# Side-chain replacements in a minibinder against a YbjN domain-containing protein

The target was the YbjN domain-containing protein of *Gleimia hominis*.

Target sequence: MRNHQLFYPLDMNRLGQLLELCQIQIVAQQETAFDVVVDDMALNVGVSSDHVWMLIKSSFPVPSPGASFGGQPDDTLEDVEKALHLLTDATNEWNARCHYPNAYLARVGKQWVIRLDCAFYAEAGLTIEQFQLAFNTARSCIKQAMEELPELIPPA

Starting binder sequence: DDEEERRIIKIFKRLIRELEEIAKKYPDIFDRNPSLRKLAFQFVQAIEQRIEQLEDGGLDSDGFDVEDAEELFENVLLYIEQRIRDYA

Predicted complex (target, then binder):
Amino acid sequence: MRNHQLFYPLDMNRLGQLLELCQIQIVAQQETAFDVVVDDMALNVGVSSDHVWMLIKSSFPVPSPGASFGGQPDDTLEDVEKALHLLTDATNEWNARCHYPNAYLARVGKQWVIRLDCAFYAEAGLTIEQFQLAFNTARSCIKQAMEELPELIPPA
Amino acid sequence: DDEEERRIIKIFKRLIRELEEIAKKYPDIFDRNPSLRKLAFQFVQAIEQRIEQLEDGGLDSDGFDVEDAEELFENVLLYIEQRIRDYA
Repeated sequence: MRNHQLFYPLDMNRLGQLLELCQIQIVAQQETAFDVVVDDMALNVGVSSDHVWMLIKSSFPVPSPGASFGGQPDDTLEDVEKALHLLTDATNEWNARCHYPNAYLARVGKQWVIRLDCAFYAEAGLTIEQFQLAFNTARSCIKQAMEELPELIPPA
Repeated sequence: DDEEERRIIKIFKRLIRELEEIAKKYPDIFDRNPSLRKLAFQFVQAIEQRIEQLEDGGLDSDGFDVEDAEELFENVLLYIEQRIRDYA
């Protein structure tokens, strides 16, 4: 019975209902997304402004491109640039092999992180079953990326 | 508005400090549970991004107020503290 209910358009209200029905713990609500926790992993689950895309995102720390990024205090500019190049190559290799998540290096303030993105087409809305499949796919693929992507980064 | 923004930033900075103190208080638990360490870092990064957005006067929503910040503070700390109790 629940599989026939269509959540359309997929706005913040209906996304919140889906998260609650699936017993996903919400820790905060933002304007276009919810911050949730599953498997000790923080995810951002949102909708695009046109309600066409459900967007599931995460990020994780990158060990050492510089002092402000948690690197060594005496890293040279050349050392930082080399580390960023290696990180970029690792994300490019991941993206070439995997559909989900898309991975890229980003700067947040003075820190570098790897961001992980999954986008799911939702223009016609979602049933609970469709939401569960997309969410569990993103959850599994993001967890895999957090475990495997660091192995693509050469040791210092 | 400026006063409310300052209060939100103060709550967020306090949350970061609380998370850092928890990590110092329970180093063995965080060492044995690297997923919990990664989660704590994810919270800190998300909060720092929100502080930066608020300080730039940019993309933060008129709909996120002090009560929302207090709820986030409480939810994050309760989650981390419960996970520490689970692992103790």

All structures and effects described here are computed predictions, and none has been checked by experiment.

## 1. Leu39Asp and Arg83Glu

Together, the binder replacements Leu39Asp and Arg83Glu were predicted to be highly unfavorable for binding. In the starting design, Leu39 on helix 3 lay against target Val37, Asp40, Met41 and Ala42, while Arg83 on helix 4 formed a salt bridge with Asp40. The mutant could not be placed reliably, plausibly because both new carboxylates repelled that aspartate. The starting design remained the running best.

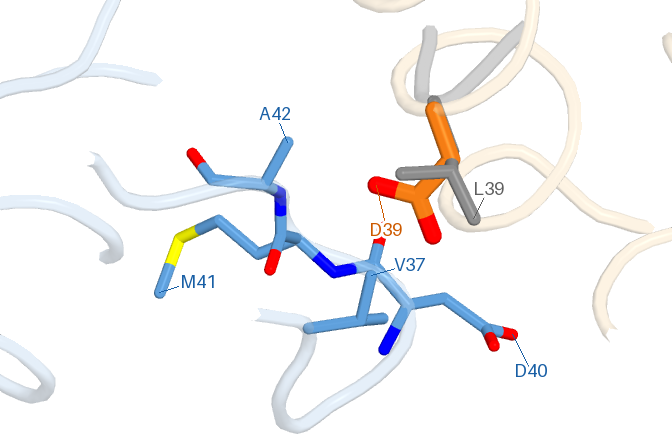
Leu39Asp is overlaid on the earlier pose, with the old side chain gray, the new one orange, and target Val37, Asp40, Met41 and Ala42 blue. The close-ups each come from a single predicted structure, whose polar contacts are dashed; the description keeps to bonds found in a majority of the models.

## 2. Leu39Val

Predicted binding by the Leu39Val mutant resembled that of the running best. The shorter valine no longer reached target Val37 but still met Asp40, Met41 and Ala42, and binder Ser35 gained a hydrogen bond to Asp40. A smaller aliphatic side chain appeared adequate, but it was not adopted.

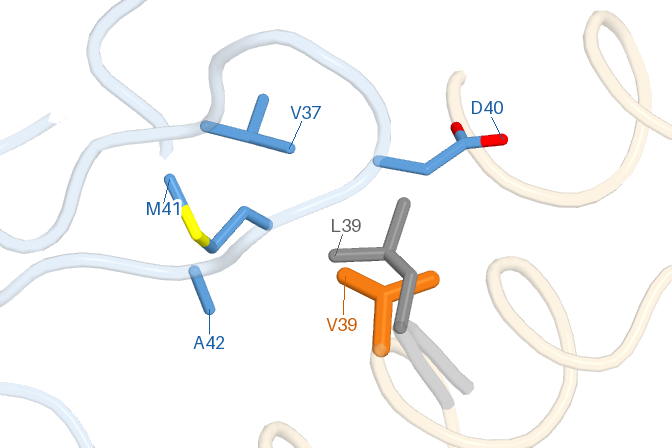
Leu39Val is shown with target Val37, Asp40, Met41 and Ala42.

## 3. Gln49His

Consider Gln49His, on helix 3, which tended to leave modelled binding alone. Histidine, like glutamine, can accept a hydrogen bond, and it preserved the one to target Arg115. The running best kept its glutamine.

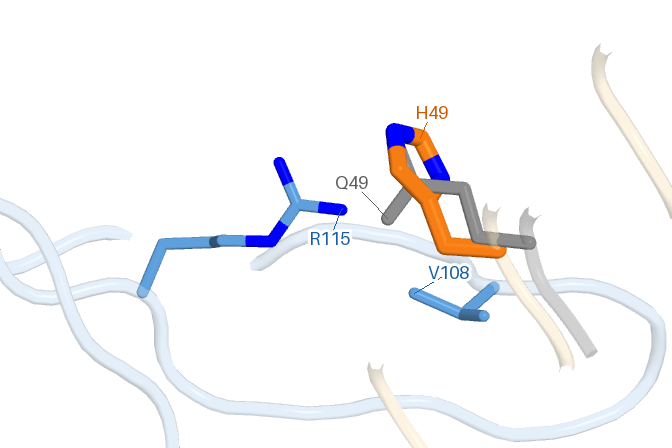
Gln49His is shown with target Val108 and Arg115.

## 4. Glu48Gln, Tyr79Glu and Arg83Tyr

Glu48Gln, Tyr79Glu and Arg83Tyr in the binder strongly disfavored predicted binding to the target. Glu48 had no lasting contact, but Tyr79 on helix 4 had rested on target Gln25 and Val37 and hydrogen-bonded to Asp40. No dependable complex emerged, perhaps because an acid arrived near Asp40 just as its positive partner, binder Arg83, was removed.

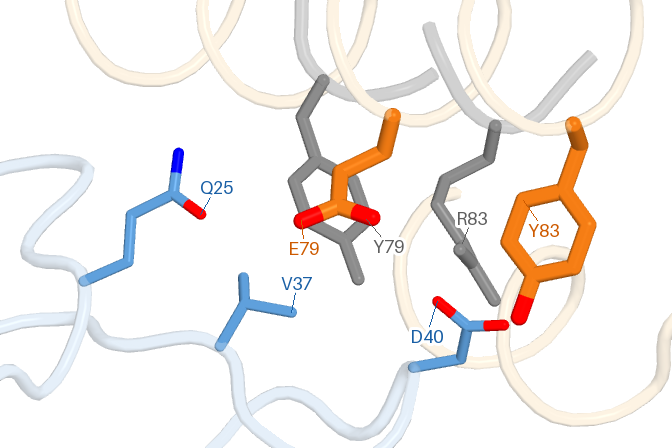
Tyr79Glu and Arg83Tyr are overlaid on the earlier pose beside target Gln25, Val37 and Asp40.

## 5. Asp1Met, Glu48Asn and Ser61Glu

Once Asp1Met, Glu48Asn and Ser61Glu were introduced, the computed interaction persisted nearly unaltered. Binder positions 1 and 48 made no steady contact before or after, and loop position 61 lost its contact with target Glu31. Gains elsewhere, including a hydrogen bond from binder Ser35 to target Asp40, may have offset the losses. None of these replacements was kept.

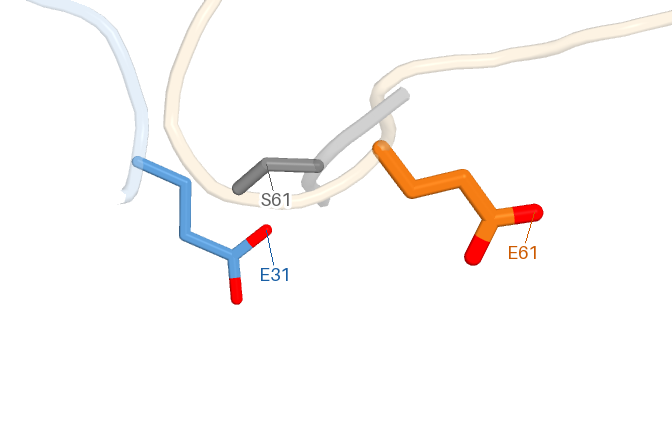
Ser61Glu is shown with target Glu31.

## 6. Phe41Met and Glu52Thr

The paired Phe41Met and Glu52Thr replacements on helix 3 seemed to help predicted binding, and both entered the running best. Methionine retained the phenylalanine's contact with target Pro61 but not with Val113. Threonine only grazed target Gly109, whose backbone had hydrogen-bonded to the glutamate. These diminished contacts did not explain the gain, and neither replacement was tested alone.

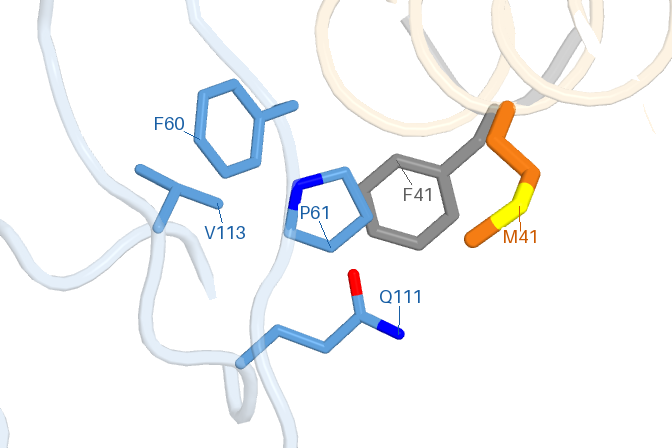
Phe41Met is shown with target Phe60, Pro61, Gln111 and Val113.

## 7. Leu39Asn and Gln45Tyr

Leu39Asn with Gln45Tyr was computed to be very unfavorable for binding. Binder Gln45, on helix 3, had hydrogen-bonded to target Ser59 and touched Val113, but the mutant's placement was uncertain. A polar amide on the leucine's largely nonpolar patch, a bulky ring at position 45, or both could have been responsible.

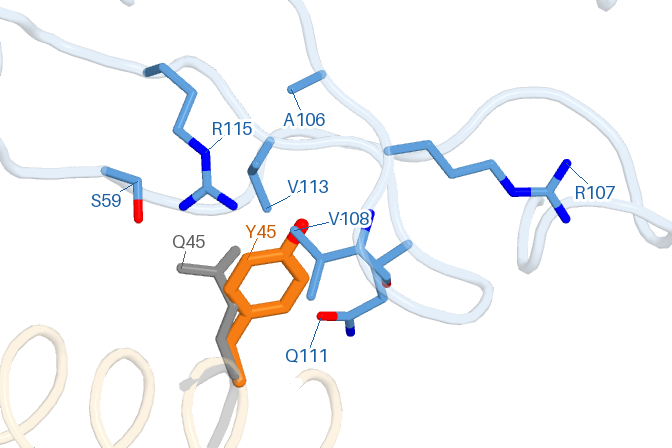
Gln45Tyr is overlaid on the earlier pose near target Ser59, Val108, Gln111 and Val113.

## 8. Arg83Lys

Modelled binding by the Arg83Lys mutant trailed that of the running best. Lysine preserved the salt bridge to target Asp40, so charge alone did not account for the difference. Arginine's broad guanidinium group may have offered better reach or hydrogen-bond geometry.

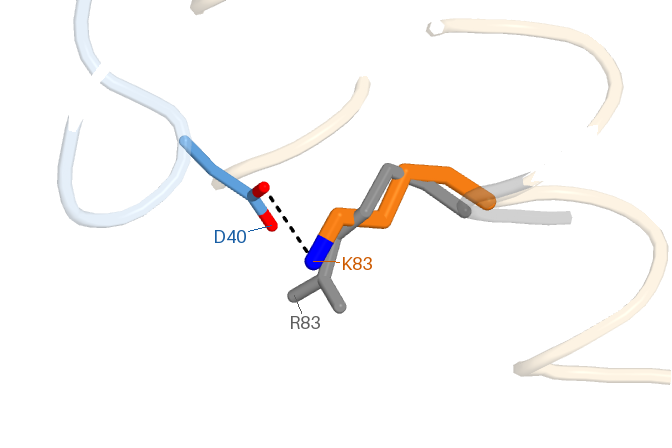
Arg83Lys is shown with target Asp40.

## 9. Gln49Glu

Next came Gln49Glu, which tended to improve predicted binding and was carried forward. Contact with target Val108 remained, while the hydrogen bond to Arg115 became a salt bridge. Because glutamate and glutamine are nearly identical in shape, and histidine had brought no gain, the complementary charge was the likely cause.

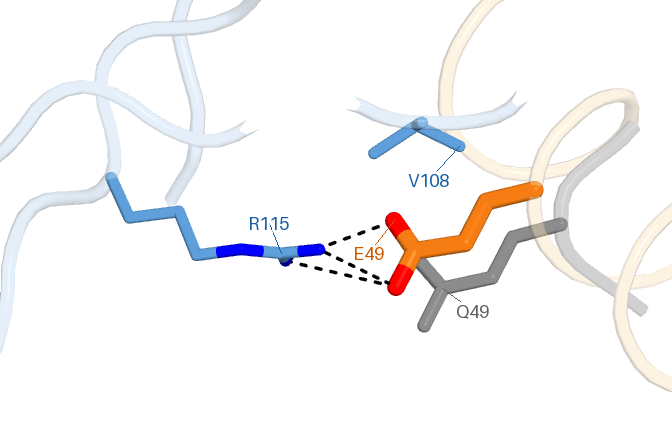
Gln49Glu is shown with target Val108 and Arg115.

## 10. Ser35Arg and Leu39Ser

Within the binder's helix 3, Ser35Arg and Leu39Ser heavily disfavored modelled binding. Ser35 had hydrogen-bonded to target Asp40, beside the patch covered by Leu39. No trustworthy bound arrangement was found. Serine was probably too small and polar to stand in for leucine, although the arginine may have contributed.

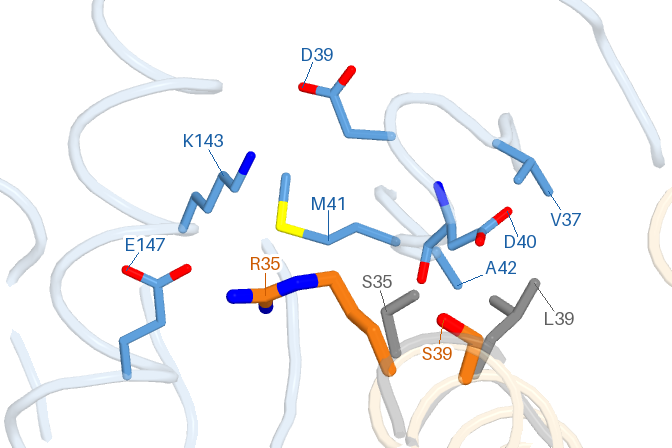
Leu39Ser and Ser35Arg are overlaid on the earlier pose near target Val37, Asp39, Asp40, Met41 and Ala42.

## 11. Leu39Ser and Leu54Val

With Leu39Ser and Leu54Val in place, the predicted interaction weakened sharply. Again the binder had no reliable placement. Its Leu54 had made no steady target contact, so lost packing at position 39 was the simpler explanation, though an effect of Leu54Val on the binder's fold could not be excluded.

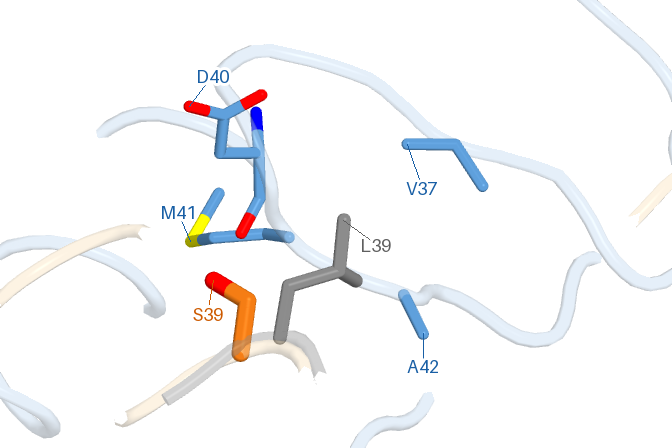
Leu39Ser is overlaid on the earlier pose beside target Val37, Asp40, Met41 and Ala42.

## 12. Gln45Ile, Thr52Glu and Asp62Val

The combination of Gln45Ile, Thr52Glu and Asp62Val seemed to help predicted binding greatly and became the running best. Glutamine had touched target Pro61 and Val113, whereas isoleucine also reached Phe60 and Val108, a nonpolar cluster suited to a branched hydrocarbon. The restored binder Glu52 regained its hydrogen bond to the backbone of target Gly109. Loop residue Val62 made no steady contact but replaced an acid that had brushed target Glu31. Any of these effects could have contributed.

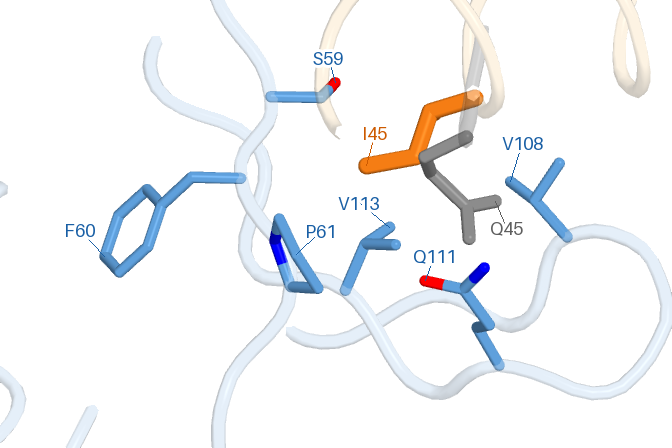
Gln45Ile is shown with target Phe60, Pro61, Val108 and Val113.

## 13. Glu52Trp, Tyr79Asn and Arg83Tyr

Glu52Trp, Tyr79Asn and Arg83Tyr were jointly very unfavorable for computed binding. Tryptophan leaned on target Gly109 without hydrogen-bonding to it. Asparagine still reached target Gln25 and Val37 but not Asp40, and the new tyrosine exchanged the Asp40 salt bridge for a hydrogen bond and packing. Binder Ser35 and Tyr87 also released Asp40, suggesting that erosion of this polar network was costly.

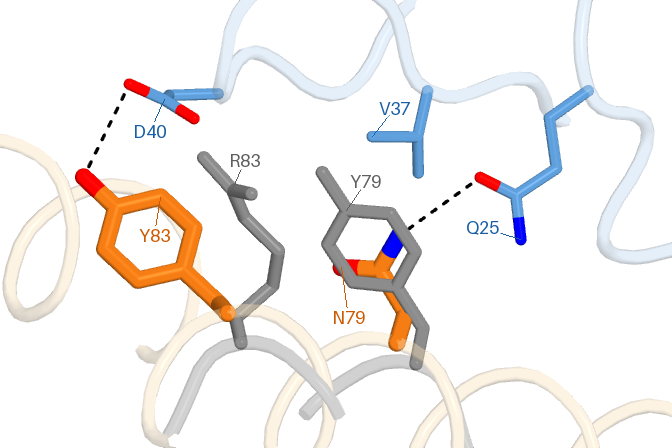
Tyr79Asn and Arg83Tyr are shown with target Gln25, Val37 and Asp40.

## 14. Leu39Tyr

Predicted binding by the Leu39Tyr mutant fell far behind that of the running best. Tyrosine met the same target residues as leucine, but binder Phe43 shifted from target Val37 to Val27, and binder Tyr79 lost target Gln25. The larger ring may have fitted only by disturbing its neighbors.

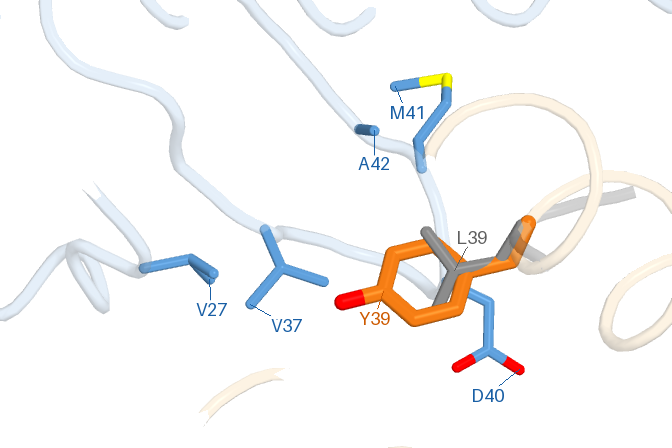
Leu39Tyr is shown with target Val27, Val37, Asp40, Met41 and Ala42.

## 15. Arg50Leu and Arg83His

Consider Arg50Leu with Arg83His, a pairing that tended to worsen modelled binding severely. On helix 3, leucine kept the contact with target Gln30 but forfeited the salt bridge to Asp35, while histidine offered target Asp40 only a hydrogen bond. The lost charge pairing probably outweighed a new backbone hydrogen bond between binder Val62 and target Glu31.

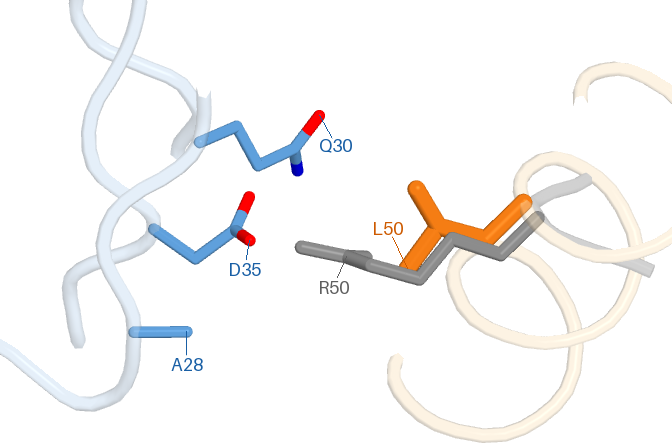
Arg50Leu is shown with target Ala28, Gln30 and Asp35.

## 16. Leu39His, Gly63Lys and Asn75Asp

Leu39His, Gly63Lys and Asn75Asp in the binding region strongly disfavored predicted association. Binder Gly63, in a loop, had skimmed target Gln30 and Glu31, and Asn75 on helix 4 had hydrogen-bonded to the backbone of target Val27. The mutant gave no credible complex. A polar ring at position 39 and loss of the amide at 75 were both possible causes.

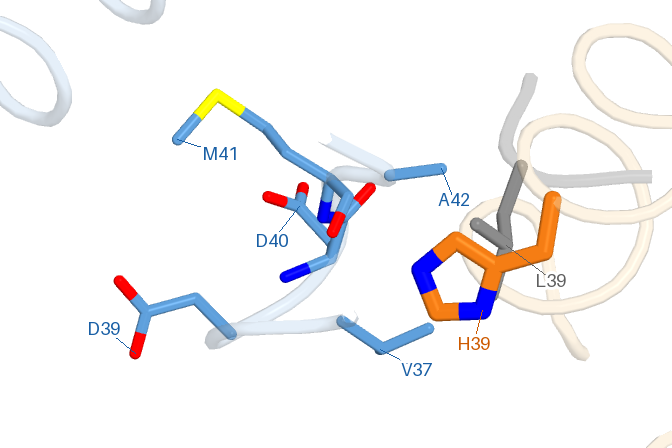
Leu39His is shown with target Val37, Asp39, Asp40, Met41 and Ala42.

## 17. Leu39Ser and Gln82Arg

After Leu39Ser and Gln82Arg were introduced, the computed interaction weakened. Serine touched only Asp40 of the leucine's target patch, while the arginine on helix 4 formed a new hydrogen bond to target Gln25. The decline was milder than in earlier Leu39Ser mutants, perhaps owing to that bond or to the improved parent design.

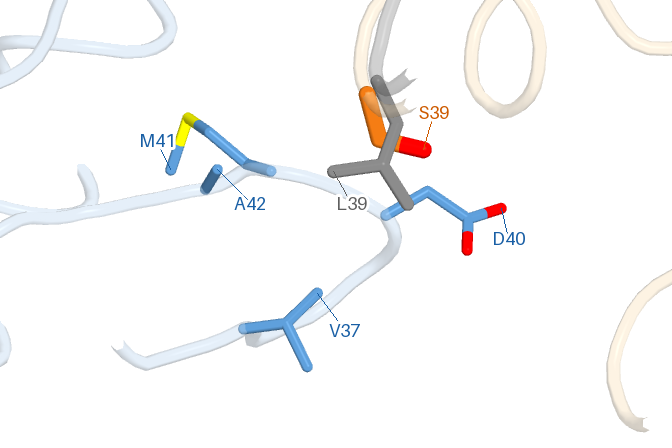
Leu39Ser is shown with target Val37, Asp40, Met41 and Ala42.

## 18. Leu39Phe, Gln42Phe and Ile45Arg

The Leu39Phe, Gln42Phe and Ile45Arg replacements seemed to hurt predicted binding badly. Binder Gln42, on helix 3, had hydrogen-bonded to target Ser58 and the backbones of Ala42 and Ser59, which a phenyl ring cannot do. The mutant also added bulk at position 39 and put a charge where Ile45 had met nonpolar residues. It could not be positioned with confidence, and the causes were inseparable.

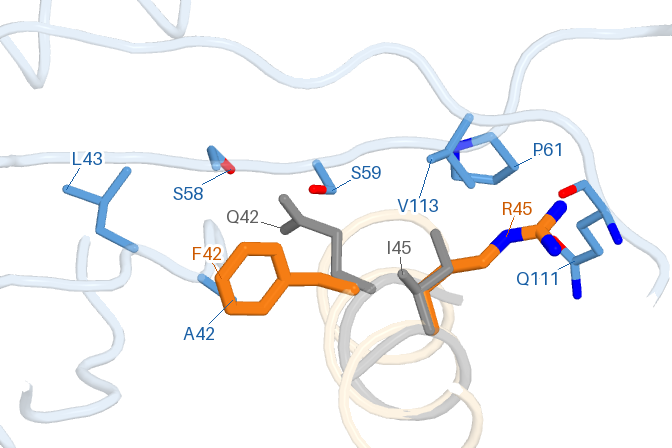
Gln42Phe and Ile45Arg are overlaid on the earlier pose near target Ala42, Ser58, Ser59, Pro61 and Val113.

## The final design and the target's preferences

The best design overall was mutant 12: DDEEERRIIKIFKRLIRELEEIAKKYPDIFDRNPSLRKLAMQFVIAIEERIEQLEDGGLDSVGFDVEDAEELFENVLLYIEQRIRDYA

It differed from the start by Phe41Met, Gln45Ile, Gln49Glu and Asp62Val. Its interface was confidently modelled, and its predicted binding was far better than that of the starting design.

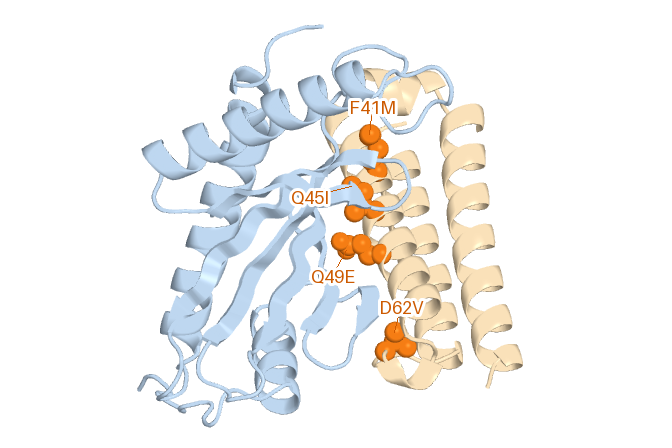
The final complex is shown with the target pale blue, the binder pale orange, and side chains that differ from the start as orange spheres.

The predictions favored an interface carried by binder helices 3 and 4, with leucine or valine at position 39 and, as part of the best combination, isoleucine at 45 and methionine at 41. Around these they favored complementary charges: Glu49 facing target Arg115, Arg50 facing target Asp35, and arginine in preference to lysine at 83, facing target Asp40. The best design also retained hydrogen bonds from binder Ser35, Gln42, Glu52, Asn75, Tyr79 and Tyr87, although their individual worth was not isolated. The predictions argued against polar, charged or aromatic residues at binder position 39, and against stripping target Asp40 of its partners.